# Fitting a minibinder to the strands of a cupin barrel

Let's begin with the surface our binder covers: a stretch of β-strands bearing aromatic and aliphatic side chains, with serines nearby and an acidic loop alongside. It belongs to a Cupin 2 conserved barrel domain-containing protein from Bacteroidota.

Here is the target: MTAYYNNYRKPFFAISLLSILIVSCNKTNKLPDPLEAGWKGEAVCEVLQDNDELRILKCTFEPGVGHEKHYHNPHFGYTLAGGRFRIIDTTGTREVNVPTGYSFSNDKISSHEVLNIGETTAVFLIMEYK

And here is our starting minibinder, 82 residues long: GLKEEIIKVFKELAPLVEASEEGVPREVRMVKRFIKEGLLEPEILMAMIIMLIHAFKEKYKDNPEIQERLEKLKKILERAMQ

Folding the sequences together gives this model.
Amino acid sequence: MTAYYNNYRKPFFAISLLSILIVSCNKTNKLPDPLEAGWKGEAVCEVLQDNDELRILKCTFEPGVGHEKHYHNPHFGYTLAGGRFRIIDTTGTREVNVPTGYSFSNDKISSHEVLNIGETTAVFLIMEYK
Amino acid sequence: GLKEEIIKVFKELAPLVEASEEGVPREVRMVKRFIKEGLLEPEILMAMIIMLIHAFKEKYKDNPEIQERLEKLKKILERAMQ
């Protein structure tokens, strides 16, 4: 009985290697992309197309639904259905009305968090450059 | 309808693609590929054409005549969505 238990008391060296690997894995802090990020455990974007040049996401925000902090690769966006949003990014917090048909782009990696603070469902197309 | 306006705008953009002496914006290749693959959902195609107009406005930022033509085409598409 005691001999079997001693077989599971393997050397300190194995524990140290696991600790090193855990520290290495935690070394890079990466935000989720828009598909990985969601709202209270639910996805808010769906993939419409994904090829070697472009990924197209359709992101839908019912009233009170947001998109938890995430990053964007360079992209072009188009507003299928507008809404009123609170946006939090590195420059601070702002509240904006986003009209239907509004287009936007960013040629750099960026990050933000948004919330639909309006009373209508908003819908965006995000065309991510690869 | 919206599809008719999209086709009209795309036909008006084609000369800018053919006249370019520099590399065309990558958005041109993307739009052509989507059309070739038959991805013709009107809202998606509309947004891709607006993306293409944006790319040409950047390419021709120093040409006021082309800027005015591109803005008129964008407004035609935006009205067709109403």

Nothing here is measured; every structure and every effect on binding is a computed prediction.

The binder meets this surface mainly through helices 2 and 3. We compare each variant with the best design so far, which I'll call the template.

## Arg33→Tyr + Glu37→Asn

The thing to know about this pair is that it weakens the predicted interaction. On helix 2, Arg33 forms salt bridges with the target's Asp52 and Glu53. Tyrosine still touches neighbouring Asn51 but has no charge to offer. Position 37 makes no steady contact either way, so I suspect the lost bridges, though the mutations aren't separated.

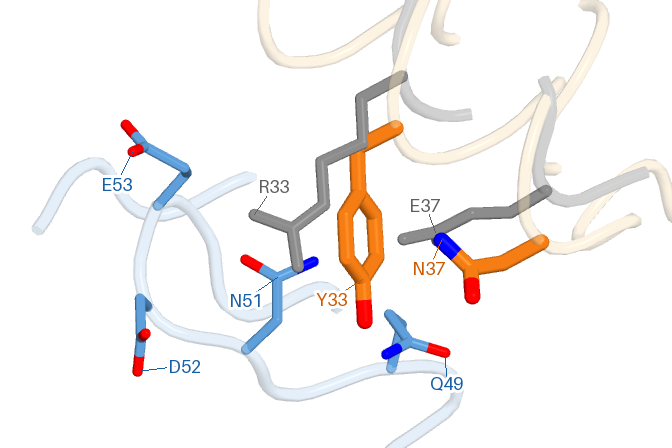
Arg33→Tyr + Glu37→Asn, with old side chains in gray, new ones in orange, and target Gln49, Asn51, Asp52 and Glu53 in blue. Each close-up shows one of several predicted models, with close polar atoms joined by dashes; some don't hold up in repeat predictions, and the text doesn't count them.

## Arg29→Lys

If you make Arg29→Lys, predicted binding stays about where it is. This helix 2 arginine pairs with the target's Glu53, while lysine only grazes it, so that salt bridge seems dispensable.

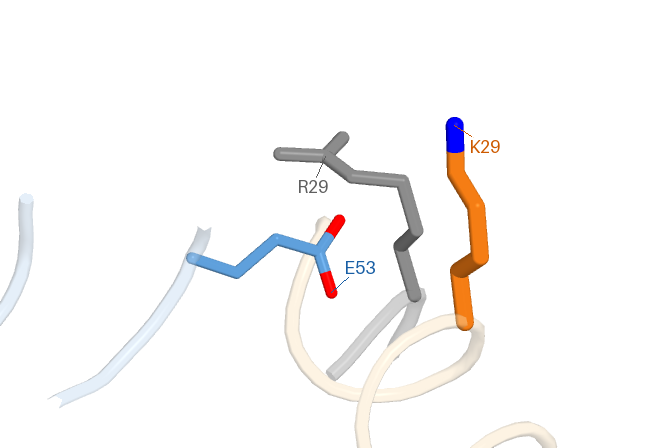
Arg29→Lys beside target Glu53.

## Ala47→Leu

Modelling Ala47→Leu suggests essentially unchanged binding. On helix 3, alanine touches the target's Tyr78, whereas leucine reaches Ile56, Phe76, Leu125 and Met127. Losses elsewhere, including binder Glu43 leaving target Leu80, may offset the extra packing. The template keeps alanine.

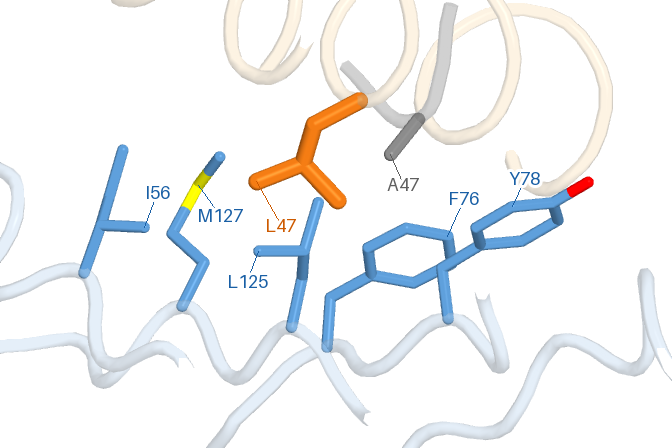
Ala47→Leu among target Ile56, Phe76, Tyr78, Leu125 and Met127.

## Met81→Phe

Bottom line on Met81→Phe: predicted binding is about the same. The methionine, on helix 4, just brushes the target's Tyr78, and the aromatic ring finds no steady partner.

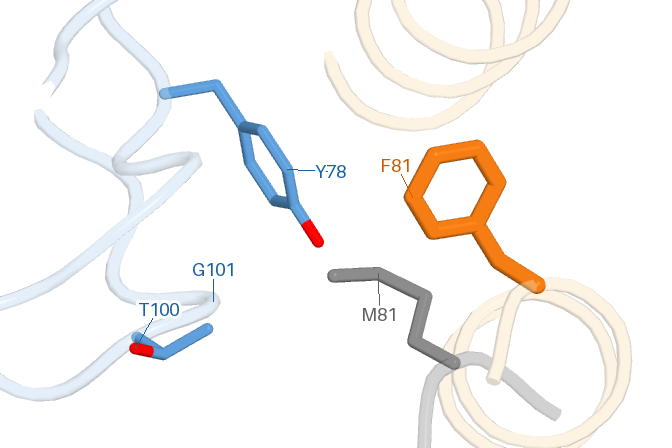
Met81→Phe near target Tyr78, Thr100 and Gly101.

## Ile50→Ala

What to know about Ile50→Ala is that it greatly strengthens the modelled interaction. Both side chains rest against the target's Phe76 and Tyr78, but the contacts around them shift. Binder His54 gains a hydrogen bond to target Ser103, and binder Glu43 reaches target Lys58. My inference is that a small residue lets helix 3 settle better against the rings. This becomes our template.

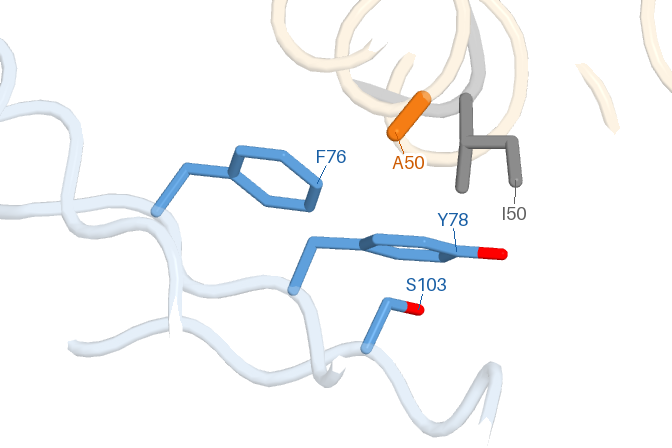
Ile50→Ala with target Phe76, Tyr78 and Ser103.

## Arg33→Met + His54→Ile

Make these two mutations, and predicted binding drops sharply. Met33 exchanges the salt bridges to the acidic loop for contact with target Leu54. On helix 3, His54 lies against the target's Phe76 and Phe104 and hydrogen-bonds to Ser103 and Ser105; isoleucine, with no polar group, hardly reaches Ser103. Either loss could be responsible, or both.

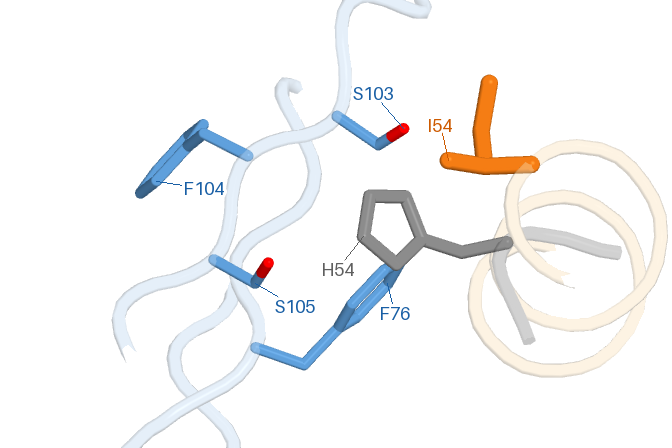
His54→Ile with target Phe76, Ser103, Phe104 and Ser105.

## Met30→Val + Leu77→Glu

The calculation for this pair suggests little change in binding. On helix 2, the shorter Val30 keeps the target's Leu54 but lets go of Tyr129. On helix 4, Glu77 replaces nonpolar contact with target Tyr78 by a hydrogen bond. We carry neither forward.

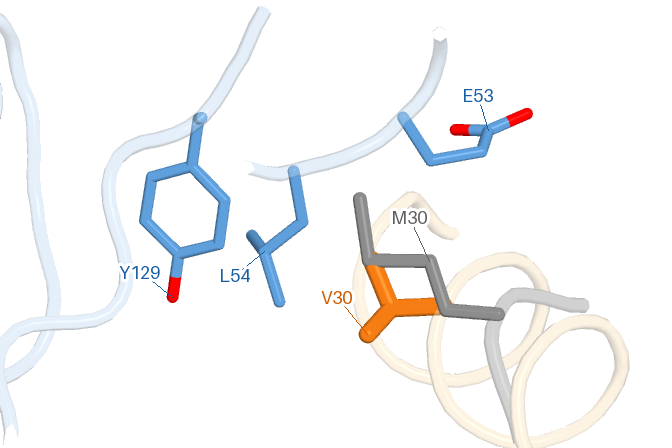
Met30→Val with target Glu53, Leu54 and Tyr129.

## Arg29→Asn

Bottom line on Arg29→Asn: expected binding is essentially unaffected. The short, neutral asparagine gives up the bridge to target Glu53 and makes no steady contact, so again this charge looks optional.

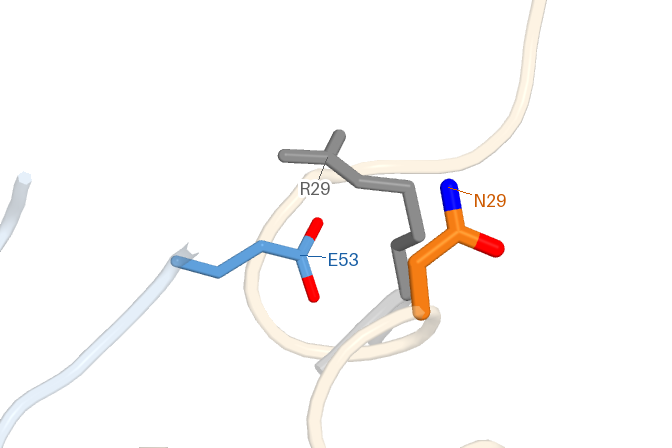
Arg29→Asn beside target Glu53.

## Ile6→Ala + Met30→Ile

The point about this pair is that it strengthens the predicted interaction. Ile30 keeps methionine's contacts with the target's Leu54 and Tyr129 and adds Glu53. Position 6, on helix 1, has no steady target contact before or after. A stiffer, branched side chain at 30 may fit well, but we can't assign the gain to either mutation alone. Both enter the template.

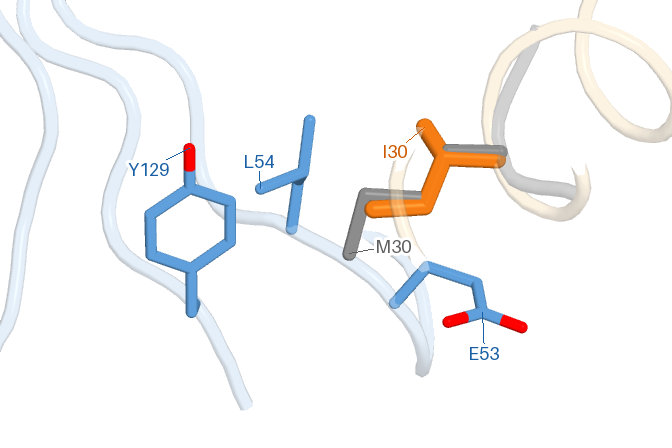
Met30→Ile with target Glu53, Leu54 and Tyr129.

## Met51→Leu

If you make Met51→Leu on helix 3, computed binding stays roughly put. Methionine touches the target's Phe76 and Tyr129, while leucine retains just Phe76, which apparently suffices. The template keeps methionine.

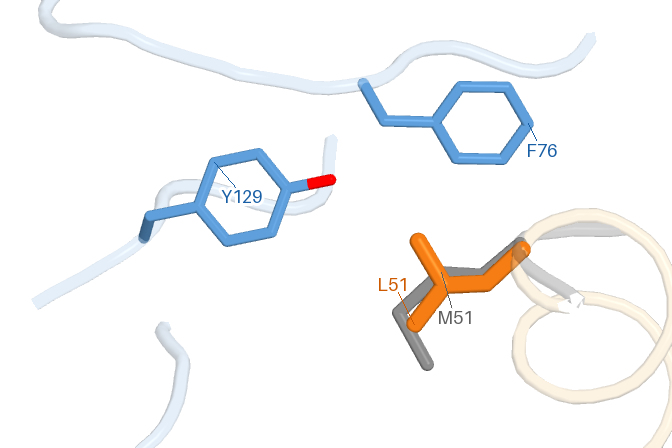
Met51→Leu with target Phe76 and Tyr129.

## Leu39→His

Modelling Leu39→His suggests much the same binding. This residue sits in the loop between helices 2 and 3, and either side chain leans on the target's Gln49. That polar partner seems to accept both.

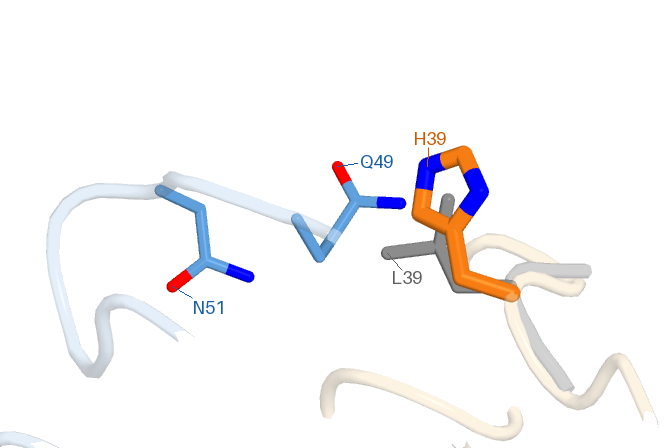
Leu39→His near target Gln49 and Asn51.

## Ala47→Arg + Met48→Lys

Bottom line on this pair: far poorer predicted binding. In the template, Ala47 touches the target's Met127, and Met48 skims its Leu54 and Ile56. The variant can't be placed reliably on the target, so we have no new contacts to read. Plausibly, long, charged side chains are hard to accommodate against this hydrophobic patch.

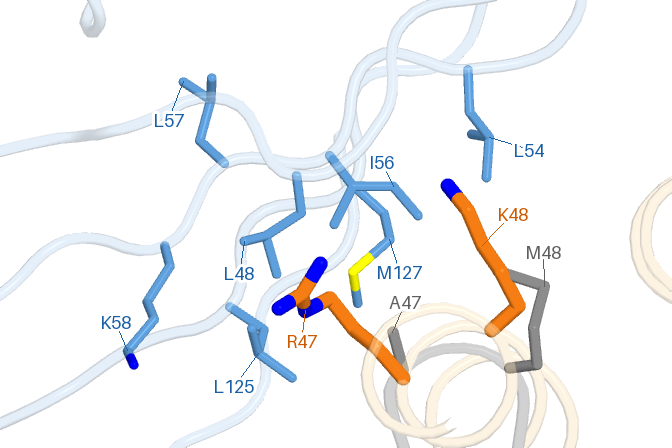
Ala47→Arg + Met48→Lys laid onto the template's pose, with target residues including Leu54, Ile56, Lys58, Leu125 and Met127.

## Arg26→Lys

The thing to know about Arg26→Lys is that it leaves the modelled interaction more or less alone. From helix 2, both residues lie against the target's Tyr129, so one long, positive side chain seems to stand in for the other.

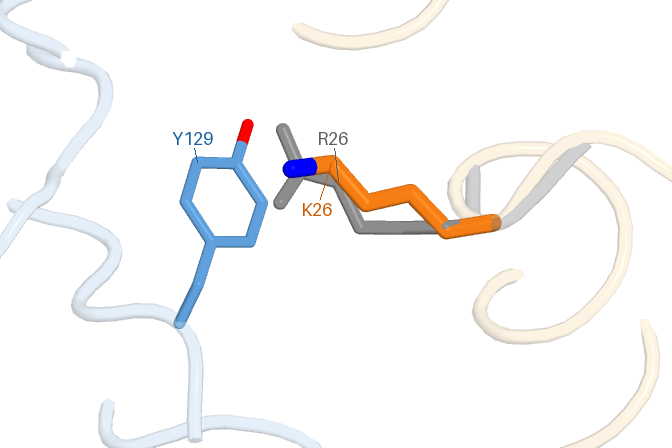
Arg26→Lys beside target Tyr129.

## Ala50→Ile

If you put isoleucine back at 50, predicted binding goes down steeply. It touches the target's Tyr78 but loses alanine's contact with Phe76. Binder Glu43 also leaves target Lys58, and binder His54 loses its hydrogen bond to target Ser103. That supports the idea that bulk here unseats helix 3.

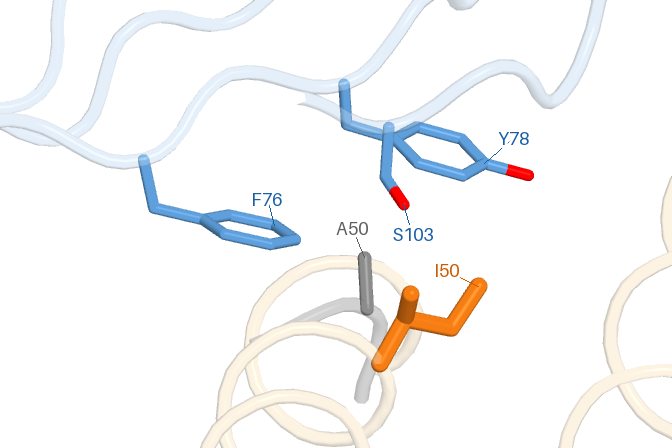
Ala50→Ile with target Phe76, Tyr78 and Ser103.

## Ala50→Tyr + His54→Arg

The calculation for this pair suggests much poorer binding. Tyr50 still meets the target's Phe76 and Tyr78. Arg54 keeps target Phe76 and the hydrogen bond to Ser105, but loses histidine's contacts with Ser103 and Phe104. Crowding at 50 and a poorer fit at 54 may both contribute.

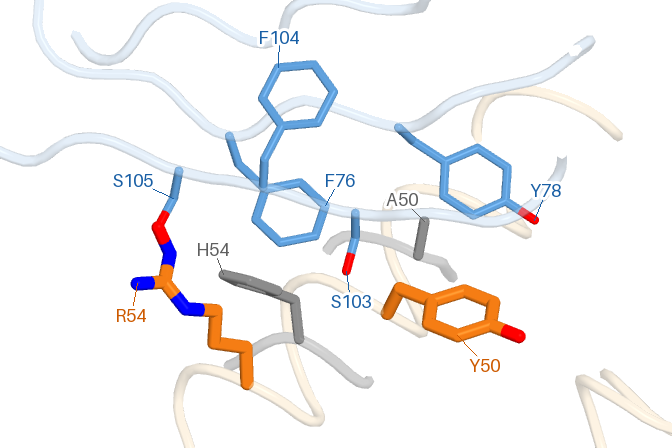
Ala50→Tyr + His54→Arg with target Phe76, Tyr78, Ser103, Phe104 and Ser105.

## Phe10→Leu

Bottom line on Phe10→Leu: no real change in expected binding. Neither side chain at this helix 1 position makes lasting contact with the target.

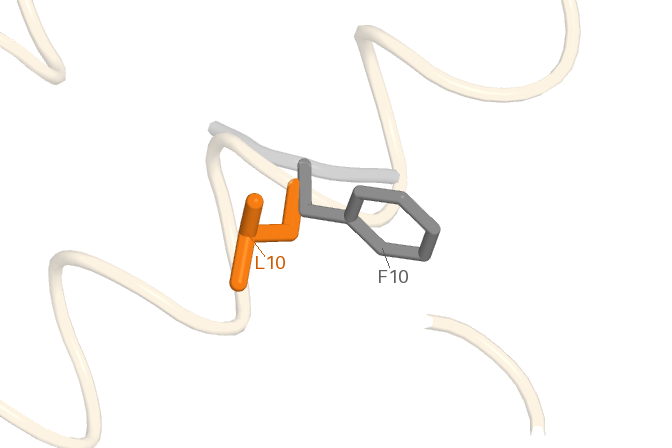
Phe10→Leu, with no target residue close enough to draw.

## Ala50→Leu

What to know about Ala50→Leu is that it weakens the predicted interaction. Like alanine, leucine contacts the target's Phe76 and Tyr78, but binder His54 no longer nestles against target Ser103, and binder Leu77 leaves target Tyr78. Once more, extra volume appears to disturb the surrounding fit, and alanine stays.

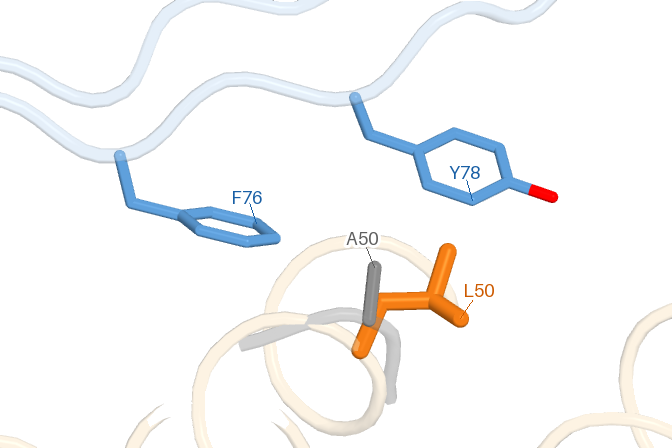
Ala50→Leu with target Phe76 and Tyr78.

## Ala47→Leu on the current template

If you make Ala47→Leu now, predicted binding goes up. Leucine trades alanine's contact with target Met127 for the hydrophobic cluster of Ile56, Phe76 and Leu125. Binder Arg33 also regains its bridge to target Glu53, and binder Glu43 picks up target Leu80.

Remember that this mutation makes little difference in the starting design. Perhaps Ala50, one helical turn away, lets leucine sit more comfortably, although positions 6 and 30 also differ. We keep Leu47.

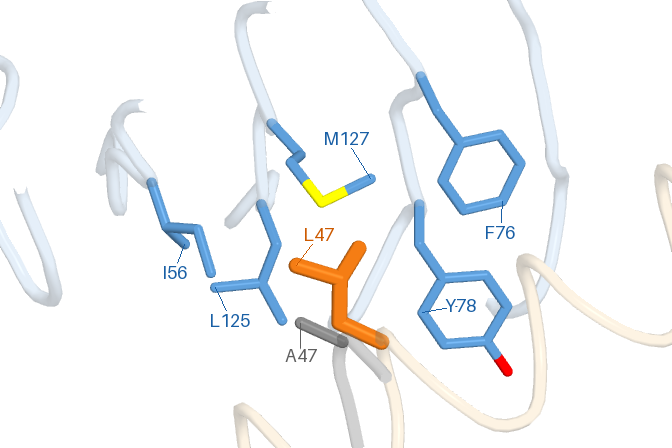
Ala47→Leu among target Ile56, Phe76, Tyr78, Leu125 and Met127.

## Ile6→Ala + Met30→Ile + Ala47→Leu + Ile50→Ala

Together, these mutations give our best design. Its predicted binding is far better than that of the starting design, and its interface is modelled with confidence.

Here is its sequence: GLKEEAIKVFKELAPLVEASEEGVPREVRIVKRFIKEGLLEPEILMLMIAMLIHAFKEKYKDNPEIQERLEKLKKILERAMQ

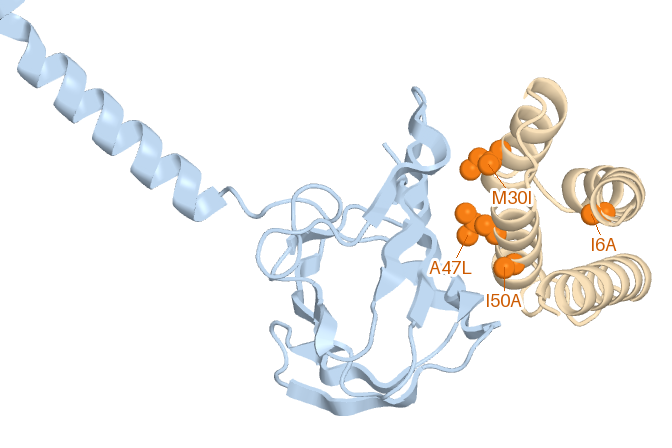
The whole final complex, with the target in pale blue, the binder in pale orange, and side chains that differ from the start as orange spheres.

So what does this target want? On helix 3, the predictions most clearly favor a small residue at binder position 50, facing the target's Phe76 and Tyr78. In a design with alanine there, they favor leucine at 47, reaching target Ile56, Phe76 and Leu125. They also favor keeping His54 against the target's serines and Arg33 against its acidic loop, though that evidence comes from paired mutations.

The best design covers the target's Leu54 with hydrophobic Ile30 and Phe34, the latter never varied. Binder positions 26, 29, 39, 51 and 81 tolerate the replacements tried. What the predictions advise against is bulk at 50, positive charges at 47 and 48 together, and giving up the polar contacts at 33 and 54.